# Tuning a minibinder against a Rickettsia enoyl-CoA hydratase/isomerase domain

The starting design was an 89-residue minibinder that lay against an enoyl-CoA hydratase/isomerase domain-containing protein from Rickettsia asiatica. All structures and binding effects here were computed, not measured.

Target: MNCLNHNVFYLLQEAVSKAENDGKNLYIYPQGNNFSAGADLKLLLSYIEDDNFHDLENLLKVGQQTVLHLKYSGTHIVSCAKGVALRGGCELLLHSSYIVANQELNTGLVELGVGLIPSWGGVTEMFVRSNGDKTKLIRNIRNIIEQNKSSSADYFKADYEVENMQVNMNKHYILDEALKLNLSKKIV

Starting binder: SLIEKFEKYFKKQGAEVKIKAEPYKKGKGNFRFFFTDKFVKKKLKEFKKSKDPDIRELARLMEKFLEKSEPLNDPFTLMNMIEAMEALQ

Co-folded model of the target and the binder:
């Protein structure tokens, strides 16, 4: 399961910077059947049990820096999502410029189920995406509290205020379809 | 290395990515996120007295959110929540 750790975050930060300097898009297409289930929860909870708050703080901070770099860089970040994108994996999707997703994508901000909050920008994005509409914000926050997992890409669009997503019925063509995107210059 | 594997994987898929490991900047974030901030609790109590019923409901939901996430609360996320609610008033 494609776990998010310091090495992945440093890799993403370096990749975004290089793509930006080269005037190119960045495509995130992890190996295997899934996008990402976020951090290694067993390791993360062991940090808490061992009072290793130094490593926990560093991991949370690096992840926060990474998702902001994805969102605010001058390069398009295109996430190619299939299988599951949970917790931190969902947060990566929410900070992408575009998403090309298989219809059967399972995704959501479900951190409260294990006593954690979405600390890699998920809560903040749901505030931002409500765009000052208090009714939307109430729905979005309740969605996180209830740990709603969207069982399809189309539900993800509705449940998480996602507009920049293309849905594909055949997961084997997700990257090919992402590479065909004609993306105009990113306005940051 | 992990970086080389990701570069090779993205390159094989037609993505144009060059990745170089750079030293991570030494230093600590030096924020405390394992305790509920007294400031945040004070602000939510004030929001619960708002004449706007939507703000009162949001304050109630955010208290429930914090209760479910104790003892681990991220102060940056909490401050963003408070600032957003102030802007809505």
């Amino acid at each position: 399961m494609n776990c998010l750790n310091h090495n992945v975050f440093y890799l993403l930060q370096e990749a975004v910077s290089k793509a930006e300097n080269d005037g190119k898009n960045l495509y995130i297409y992890p190996q295997g059947n899934n996008f990402s289930a976020g951090a290694d929860l067993k390791l993360l909870l062991s940090y808490i049990e061992d009072d290793n708050f130094h490593d926990l703080e560093n991991l949370l901070k690096v992840g926060q820096q990474t998702v902001l770099h994805l969102k605010y860089s001058g390069t398009h970040i295109v996430s190619c999502a299939k299988g599951v994108a949970l917790r931190g994996g969902c947060e990566l999707l929410l900070h992408s410029s575009y998403i090309v997703a298989n219809q059967e994508l399972n995704t959501g901000l479900v951190e409260l189920g294990v006593g954690l909050i979405p600390s890699w920008g998920g809560v903040t994005e749901m505030f931002v995406r409500s765009n000052g509409d208090k009714t939307k914000l109430i729905r979005n926050i309740r969605n996180i509290i209830e740990q709603n997992k969207s069982s399809s890409a189309d539900y993800f669009k509705a449940d998480y205020e996602v507009e920049n997503m293309q849905v594909n019925m055949n997961k084997h063509y997700i990257l090919d379809e992402a590479l065909k995107l004609n993306l105009s210059k990113k306005i940051v | 290395s992990l970086i080389e594997k990701f570069e090779k994987y993205f390159k094989k898929q037609g993505a144009e990515v060059k990745i170089k490991a750079e030293p991570y900047k030494k230093g600590k974030g030096n924020f405390r996120f394992f305790f509920t901030d007294k400031f945040v609790k004070k602000k939510l109590k004030e929001f619960k007295k708002s004449k706007d019923p939507d703000i009162r409901e949001l304050a109630r939901l955010m208290e429930k959110f914090l209760e479910k996430s104790e003892p681990l609360n991220d102060p940056f996320t909490l401050m963003n929540m408070i600032e957003a609610m102030e802007a809505l008033q």

Binder helix 3 laid L58, L61 and F65 along a hydrophobic surface that included target L112, I117, L137, I138 and I145. Helix 4 covered target V123 and F127, and the loop between these helices reached target L116. Binder D52 and E57 formed salt bridges with target K134 and R142, respectively.

## Candidate 1: K18Y + I19H

Basically, K18Y + I19H pushed predicted binding nowhere. Neither loop position held a steady target contact before or after, and although the pose shifted, the starting design remained the running best.

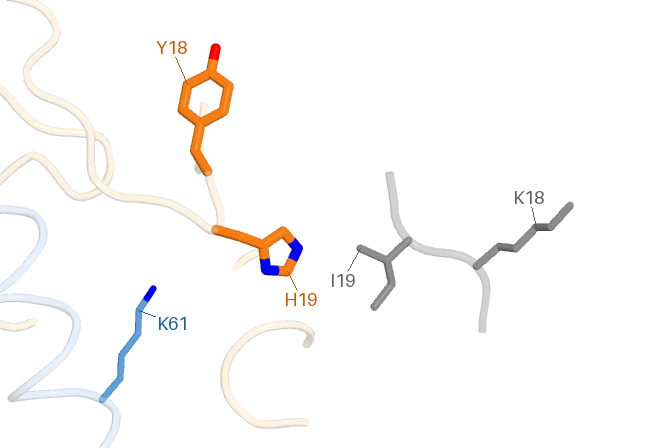
K18Y + I19H near target K61, with the old binder overlaid on the new pose; close-ups show old side chains gray, new ones orange and target residues blue. The close-ups each come from a single predicted structure, whose polar contacts are dashed; the text counts only contacts that most of the models share.

## Candidate 2: I19V + R32Y

Seemingly, the I19V + R32Y variant had lower predicted affinity than the running best. Of these loop residues, only R32 had even grazed the target, at E57. The variant could not be placed reliably, and such sparse contacts do not explain why.

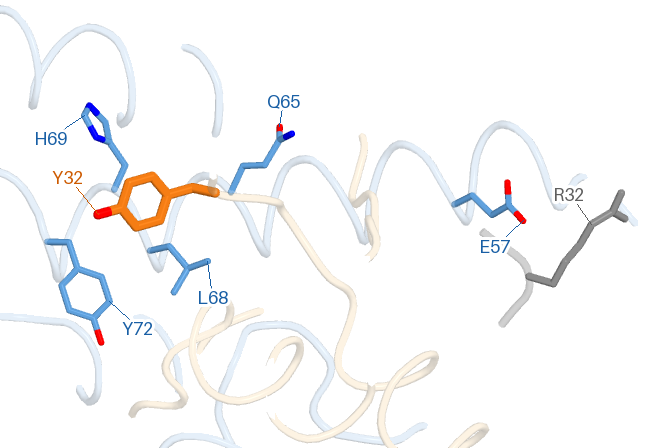
R32Y overlaid on the earlier pose, with target E57, Q65, L68, H69 and Y72.

## Candidate 3: M62F

Modelled engagement of the target by the M62F variant persisted about unchanged. The helix 3 methionine had rested against target F127, whereas phenylalanine found no lasting partner in a shifted pose. That contact appeared dispensable.

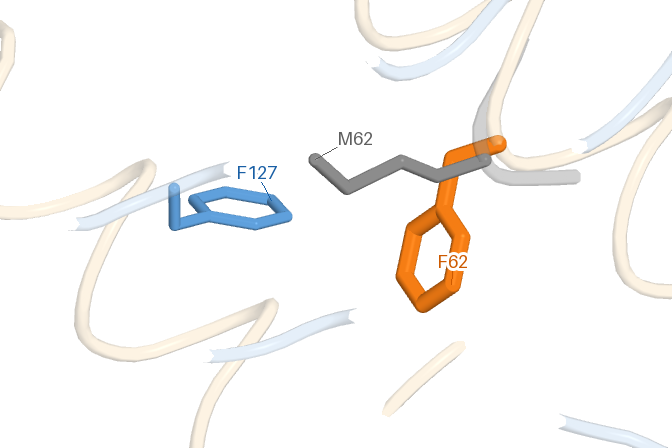
M62F beside target F127.

## Candidate 4: I55D

Computed against the running best, I55D was negative for binding. I55, in helix 3, had leaned on target K134, and the variant had no dependable pose. An acid beside lysine sounds attractive, but binder D52 already paired with it, and nonpolar contact with the lysine's carbon chain may have mattered more.

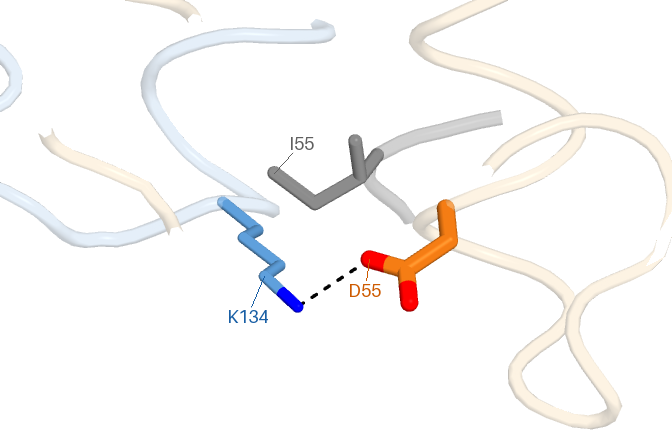
I55D beside target K134.

## Candidate 5: I19E + G29D + L61W

Basically, I19E + G29D + L61W pushed predicted binding downward and left the pose uncertain. The loop positions had no steady contacts, while L61 had sat against target I138 and I145. Tryptophan may have been too bulky there, though the added acids could also have contributed.

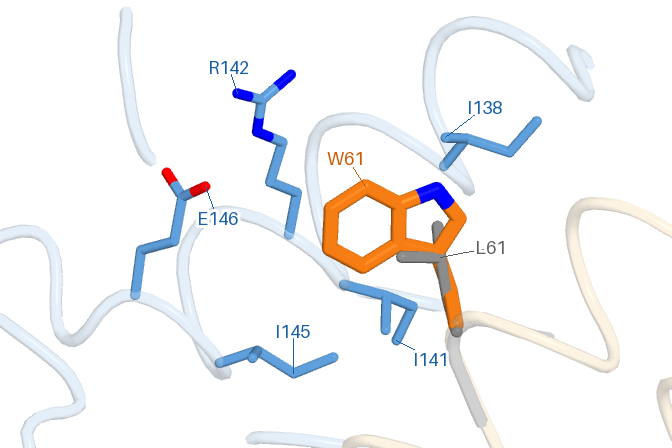
L61W among target I138, I141, R142, I145 and E146.

## Candidate 6: N80H

Seemingly, the N80H variant's predicted affinity was about the same as that of the running best. The pose moved, but both side chains only brushed target T124 from helix 4.

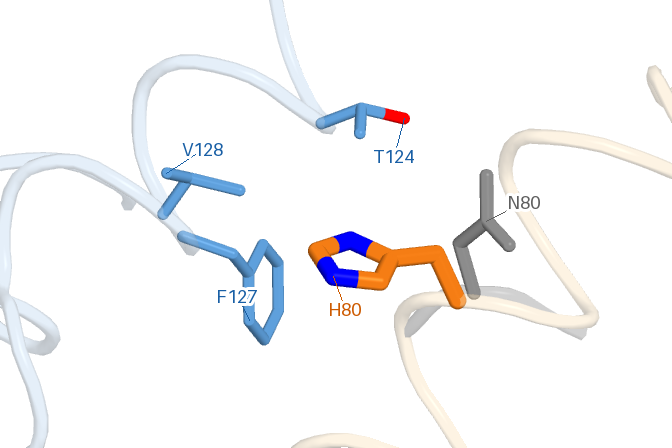
N80H with target T124, F127 and V128.

## Candidate 7: E70G

Modelled engagement of the target by the E70G variant intensified, making it the running best. Neither residue held a steady target contact, so the contacts offer no explanation. The pose shifted, and glycine's backbone freedom may have helped the loop after helix 3 settle.

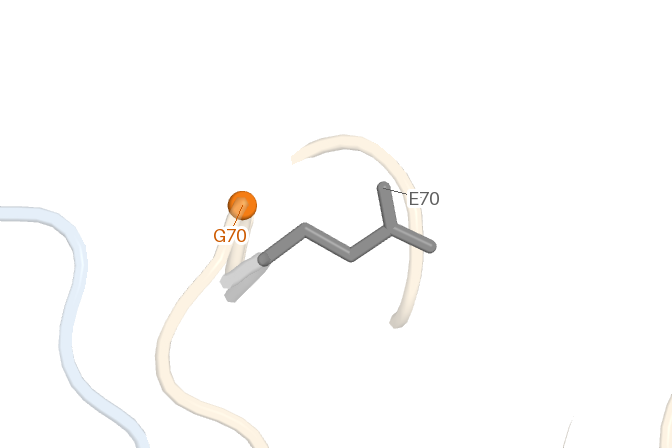
E70G, with no target residue near enough to draw.

## Candidate 8: K28Y + I55E + L58Y

Computed against the running best, K28Y + I55E + L58Y was strongly negative for binding, with no trustworthy pose. Loop residue K28 had no steady partner, but I55 had met target K134, and L58 had met target L137 and I138. A second acid at 55 and a large, polar-tipped ring at 58 were both plausible culprits.

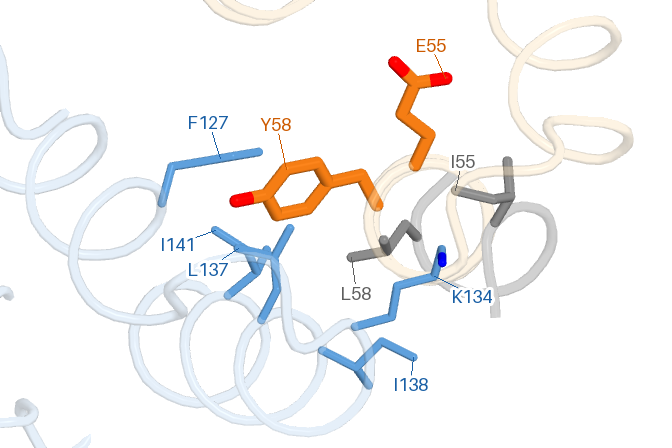
I55E and L58Y overlaid on the earlier pose, with target F127, K134, L137, I138 and I141.

## Candidate 9: F65M

Basically, F65M pushed predicted binding upward and was carried forward. Methionine kept this helix 3 position against target L112, I117 and I145 but gave up V123 and I144. In the shifted pose, binder M62 met target F127 and binder F33 met target E57, while binder D74 left target I117. A flexible hydrophobic chain probably let the helix seat better than a rigid ring did.

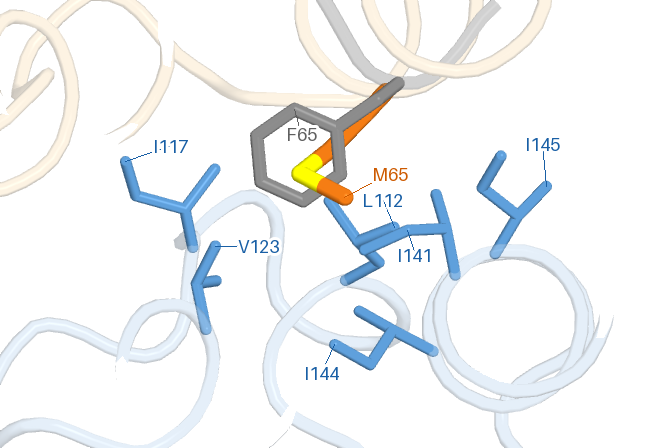
F65M among target L112, I117, V123, I141, I144 and I145.

## Candidate 10: E16N + E57P

Seemingly, the E16N + E57P variant's predicted affinity was lower than that of the running best. Loop position 16 stayed uninvolved. Proline at 57 still touched target I138 but lost the salt bridge to target R142, and binder D54 also left I138. The missing charge, plus proline's tendency to disrupt helices, probably outweighed new hydrogen bonds elsewhere.

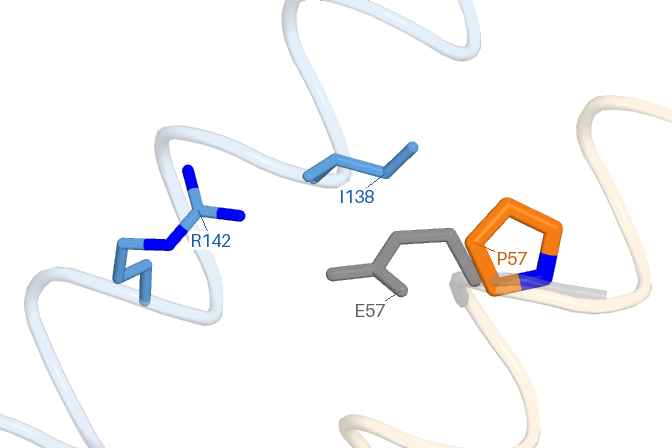
E57P with target I138 and R142.

## Candidate 11: N30R + P71L

Modelled engagement of the target by the N30R + P71L variant intensified, and both replacements were kept. Loop position 30 lost a faint contact with target F53. Where P71 had no steady partner, leucine reached target I48, G115 and L116. The pose shifted, and binder L71 and L72 both formed backbone hydrogen bonds with target G115. Unlike proline, leucine has a backbone NH to offer, so P71L looked the likelier contributor, though it was never tested alone.

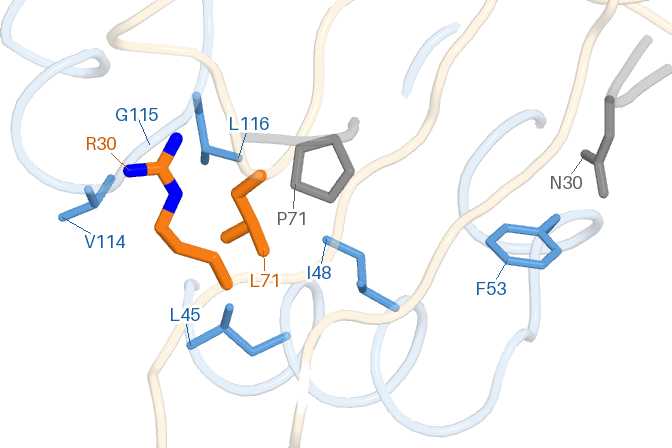
N30R + P71L with target L45, I48, F53, V114, G115 and L116.

## Candidate 12: K26R + F31I + L61F

Computed against the running best, K26R + F31I + L61F was strongly negative for binding. Loop position 26 stayed uninvolved, I31 added target F53 to its contact with I48, and F61 added target R142 to I138 and I145. These gains do not explain the drop, although this was the second setback involving an aromatic at 61.

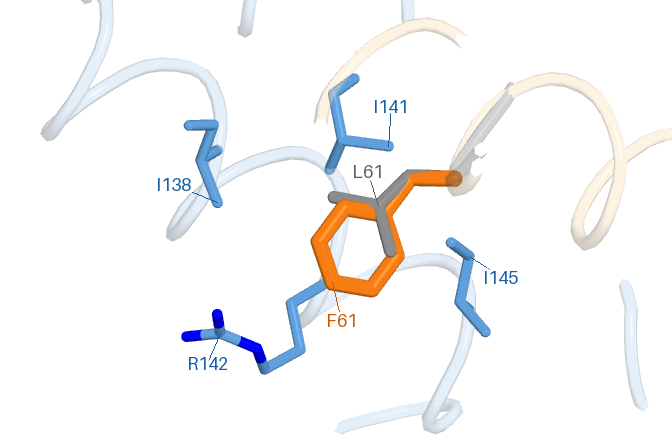
L61F with target I138, I141, R142 and I145.

## Candidate 13: M62I + S69A + N73V

Basically, M62I + S69A + N73V pushed predicted binding upward, giving a new running best. I62 only skimmed target F127, where methionine had sat firmly. In the loop, A69 kept serine's contact with target I117, and V73 settled against it where asparagine had hardly reached. Binder D74 gained a hydrogen bond to target S119, while binder L71 lost target I48 and L116. Nonpolar cover for I117 plausibly helped, but no replacement was isolated.

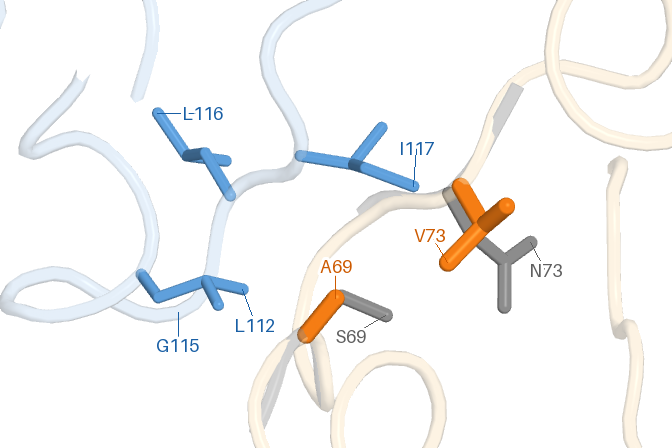
S69A and N73V with target L112, G115, L116 and I117.

## Candidate 14: R30Y + F33E

Seemingly, the R30Y + F33E variant's predicted affinity roughly matched that of the running best. In a shifted pose, loop residue Y30 gained target F53, L56 and E57, while position 33 lost target E57 and binder F31 lost target I48. The gains and losses may have cancelled.

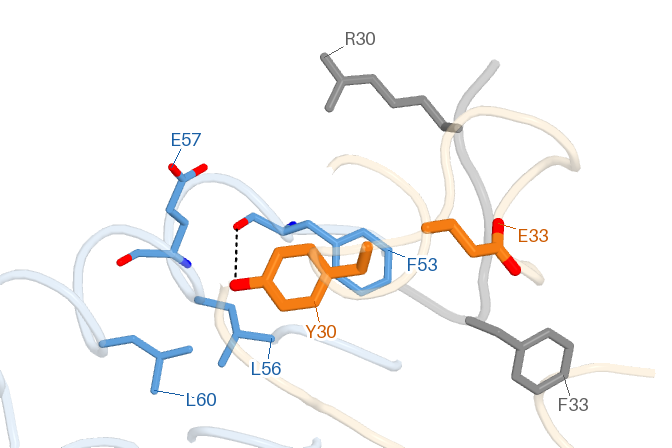
R30Y + F33E with target F53, L56, E57 and L60, the old binder overlaid on the new pose.

## Candidate 15: I3E

Modelled engagement of the target by the I3E variant persisted essentially unchanged. The helix 1 isoleucine had only grazed target E57 and K61, and glutamate made no steady contact, so little was at stake.

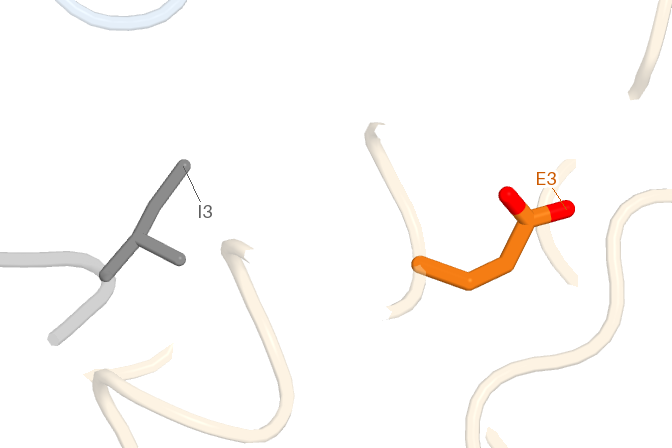
I3E with the old binder overlaid on the new pose and no target residue near enough to draw.

## Candidate 16: L66I

Computed against the running best, L66I was about flat for binding. This helix 3 position lost a marginal contact with target I117. Binder L71 regained target L116 while some other contacts lapsed, apparently an even trade.

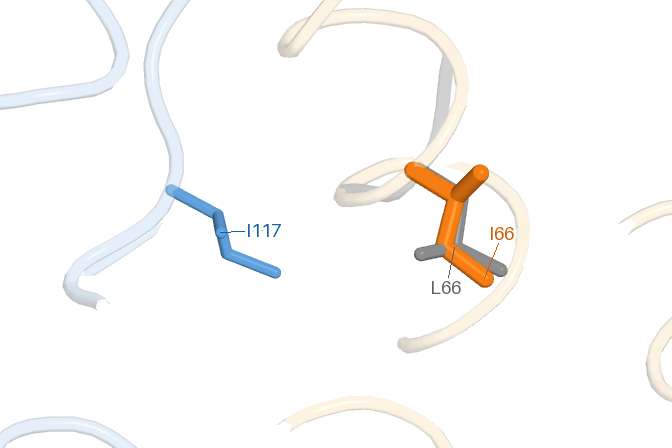
L66I beside target I117.

## Candidate 17: L72S

Basically, L72S pushed predicted binding downward. This loop leucine had nestled against target L56, L60 and L116, with backbone hydrogen bonds to target G115 and I117. Serine merely brushed I117, the pose moved, and binder A69, L71 and V73 lost their contacts with the target loop. The leucine probably anchored the whole segment, backbone pairing included.

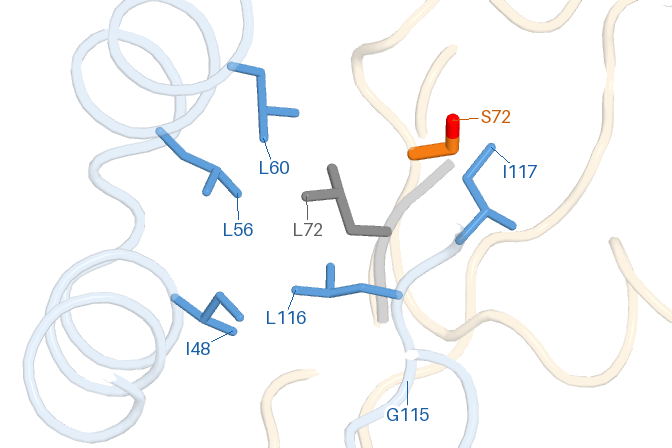
L72S with target I48, L56, L60, G115, L116 and I117.

## Candidate 18: E57H + L58F

Seemingly, the E57H + L58F variant's predicted affinity was far below that of the running best. Histidine kept target I138 but reduced the salt bridge with R142 to a hydrogen bond. F58 still met target L137 and I138, while binder L61, M65 and A69 lost target R142, V123 and I117, respectively. Lost charge, extra bulk or both may have unseated helix 3.

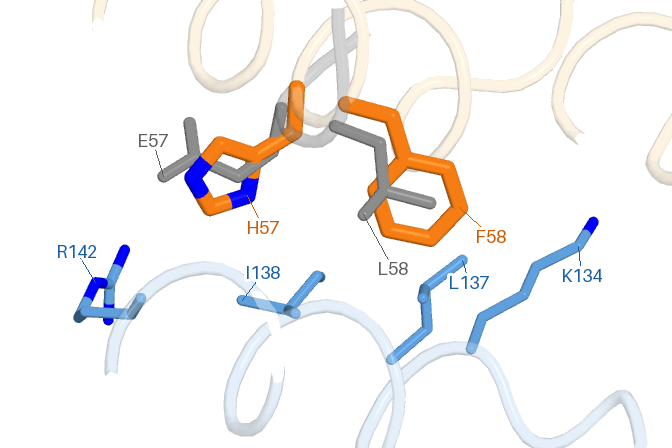
E57H + L58F with target K134, L137, I138 and R142.

## The final design

The best design overall was candidate 13, which carried N30R + M62I + F65M + S69A + E70G + P71L + N73V. Its predicted binding was far better than the start's, with a confidently modelled interface.

Final binder: SLIEKFEKYFKKQGAEVKIKAEPYKKGKGRFRFFFTDKFVKKKLKEFKKSKDPDIRELARLIEKMLEKAGLLVDPFTLMNMIEAMEALQ

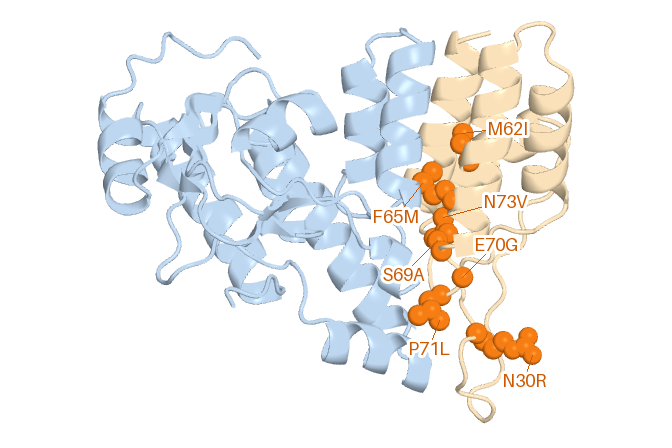
The final complex, with the target pale blue, the binder pale orange and side chains that differ from the start as orange spheres.

## What this target wants

The predictions favored aliphatic side chains along binder helix 3: I55 against target K134, L58 and L61 against the helix bearing target I138, and flexible M65 near target L112 and I145. Binder D52 and E57 supplied acids for target K134 and R142, while T77, M81, A84 and M85 in helix 4 covered the patch around target V123 and F127.

In the connecting loop, the models favored glycine at 70 and a leucine anchor at 72, whose backbone paired with target G115 and I117. The favored combinations also put leucine in place of proline at 71 and small nonpolar residues at 69 and 73.

The predictions argued against an acid at binder position 55 and serine at 72. Aromatics at 58 or 61 and loss of the acid at 57 also looked unwise, though these were only tested alongside other replacements.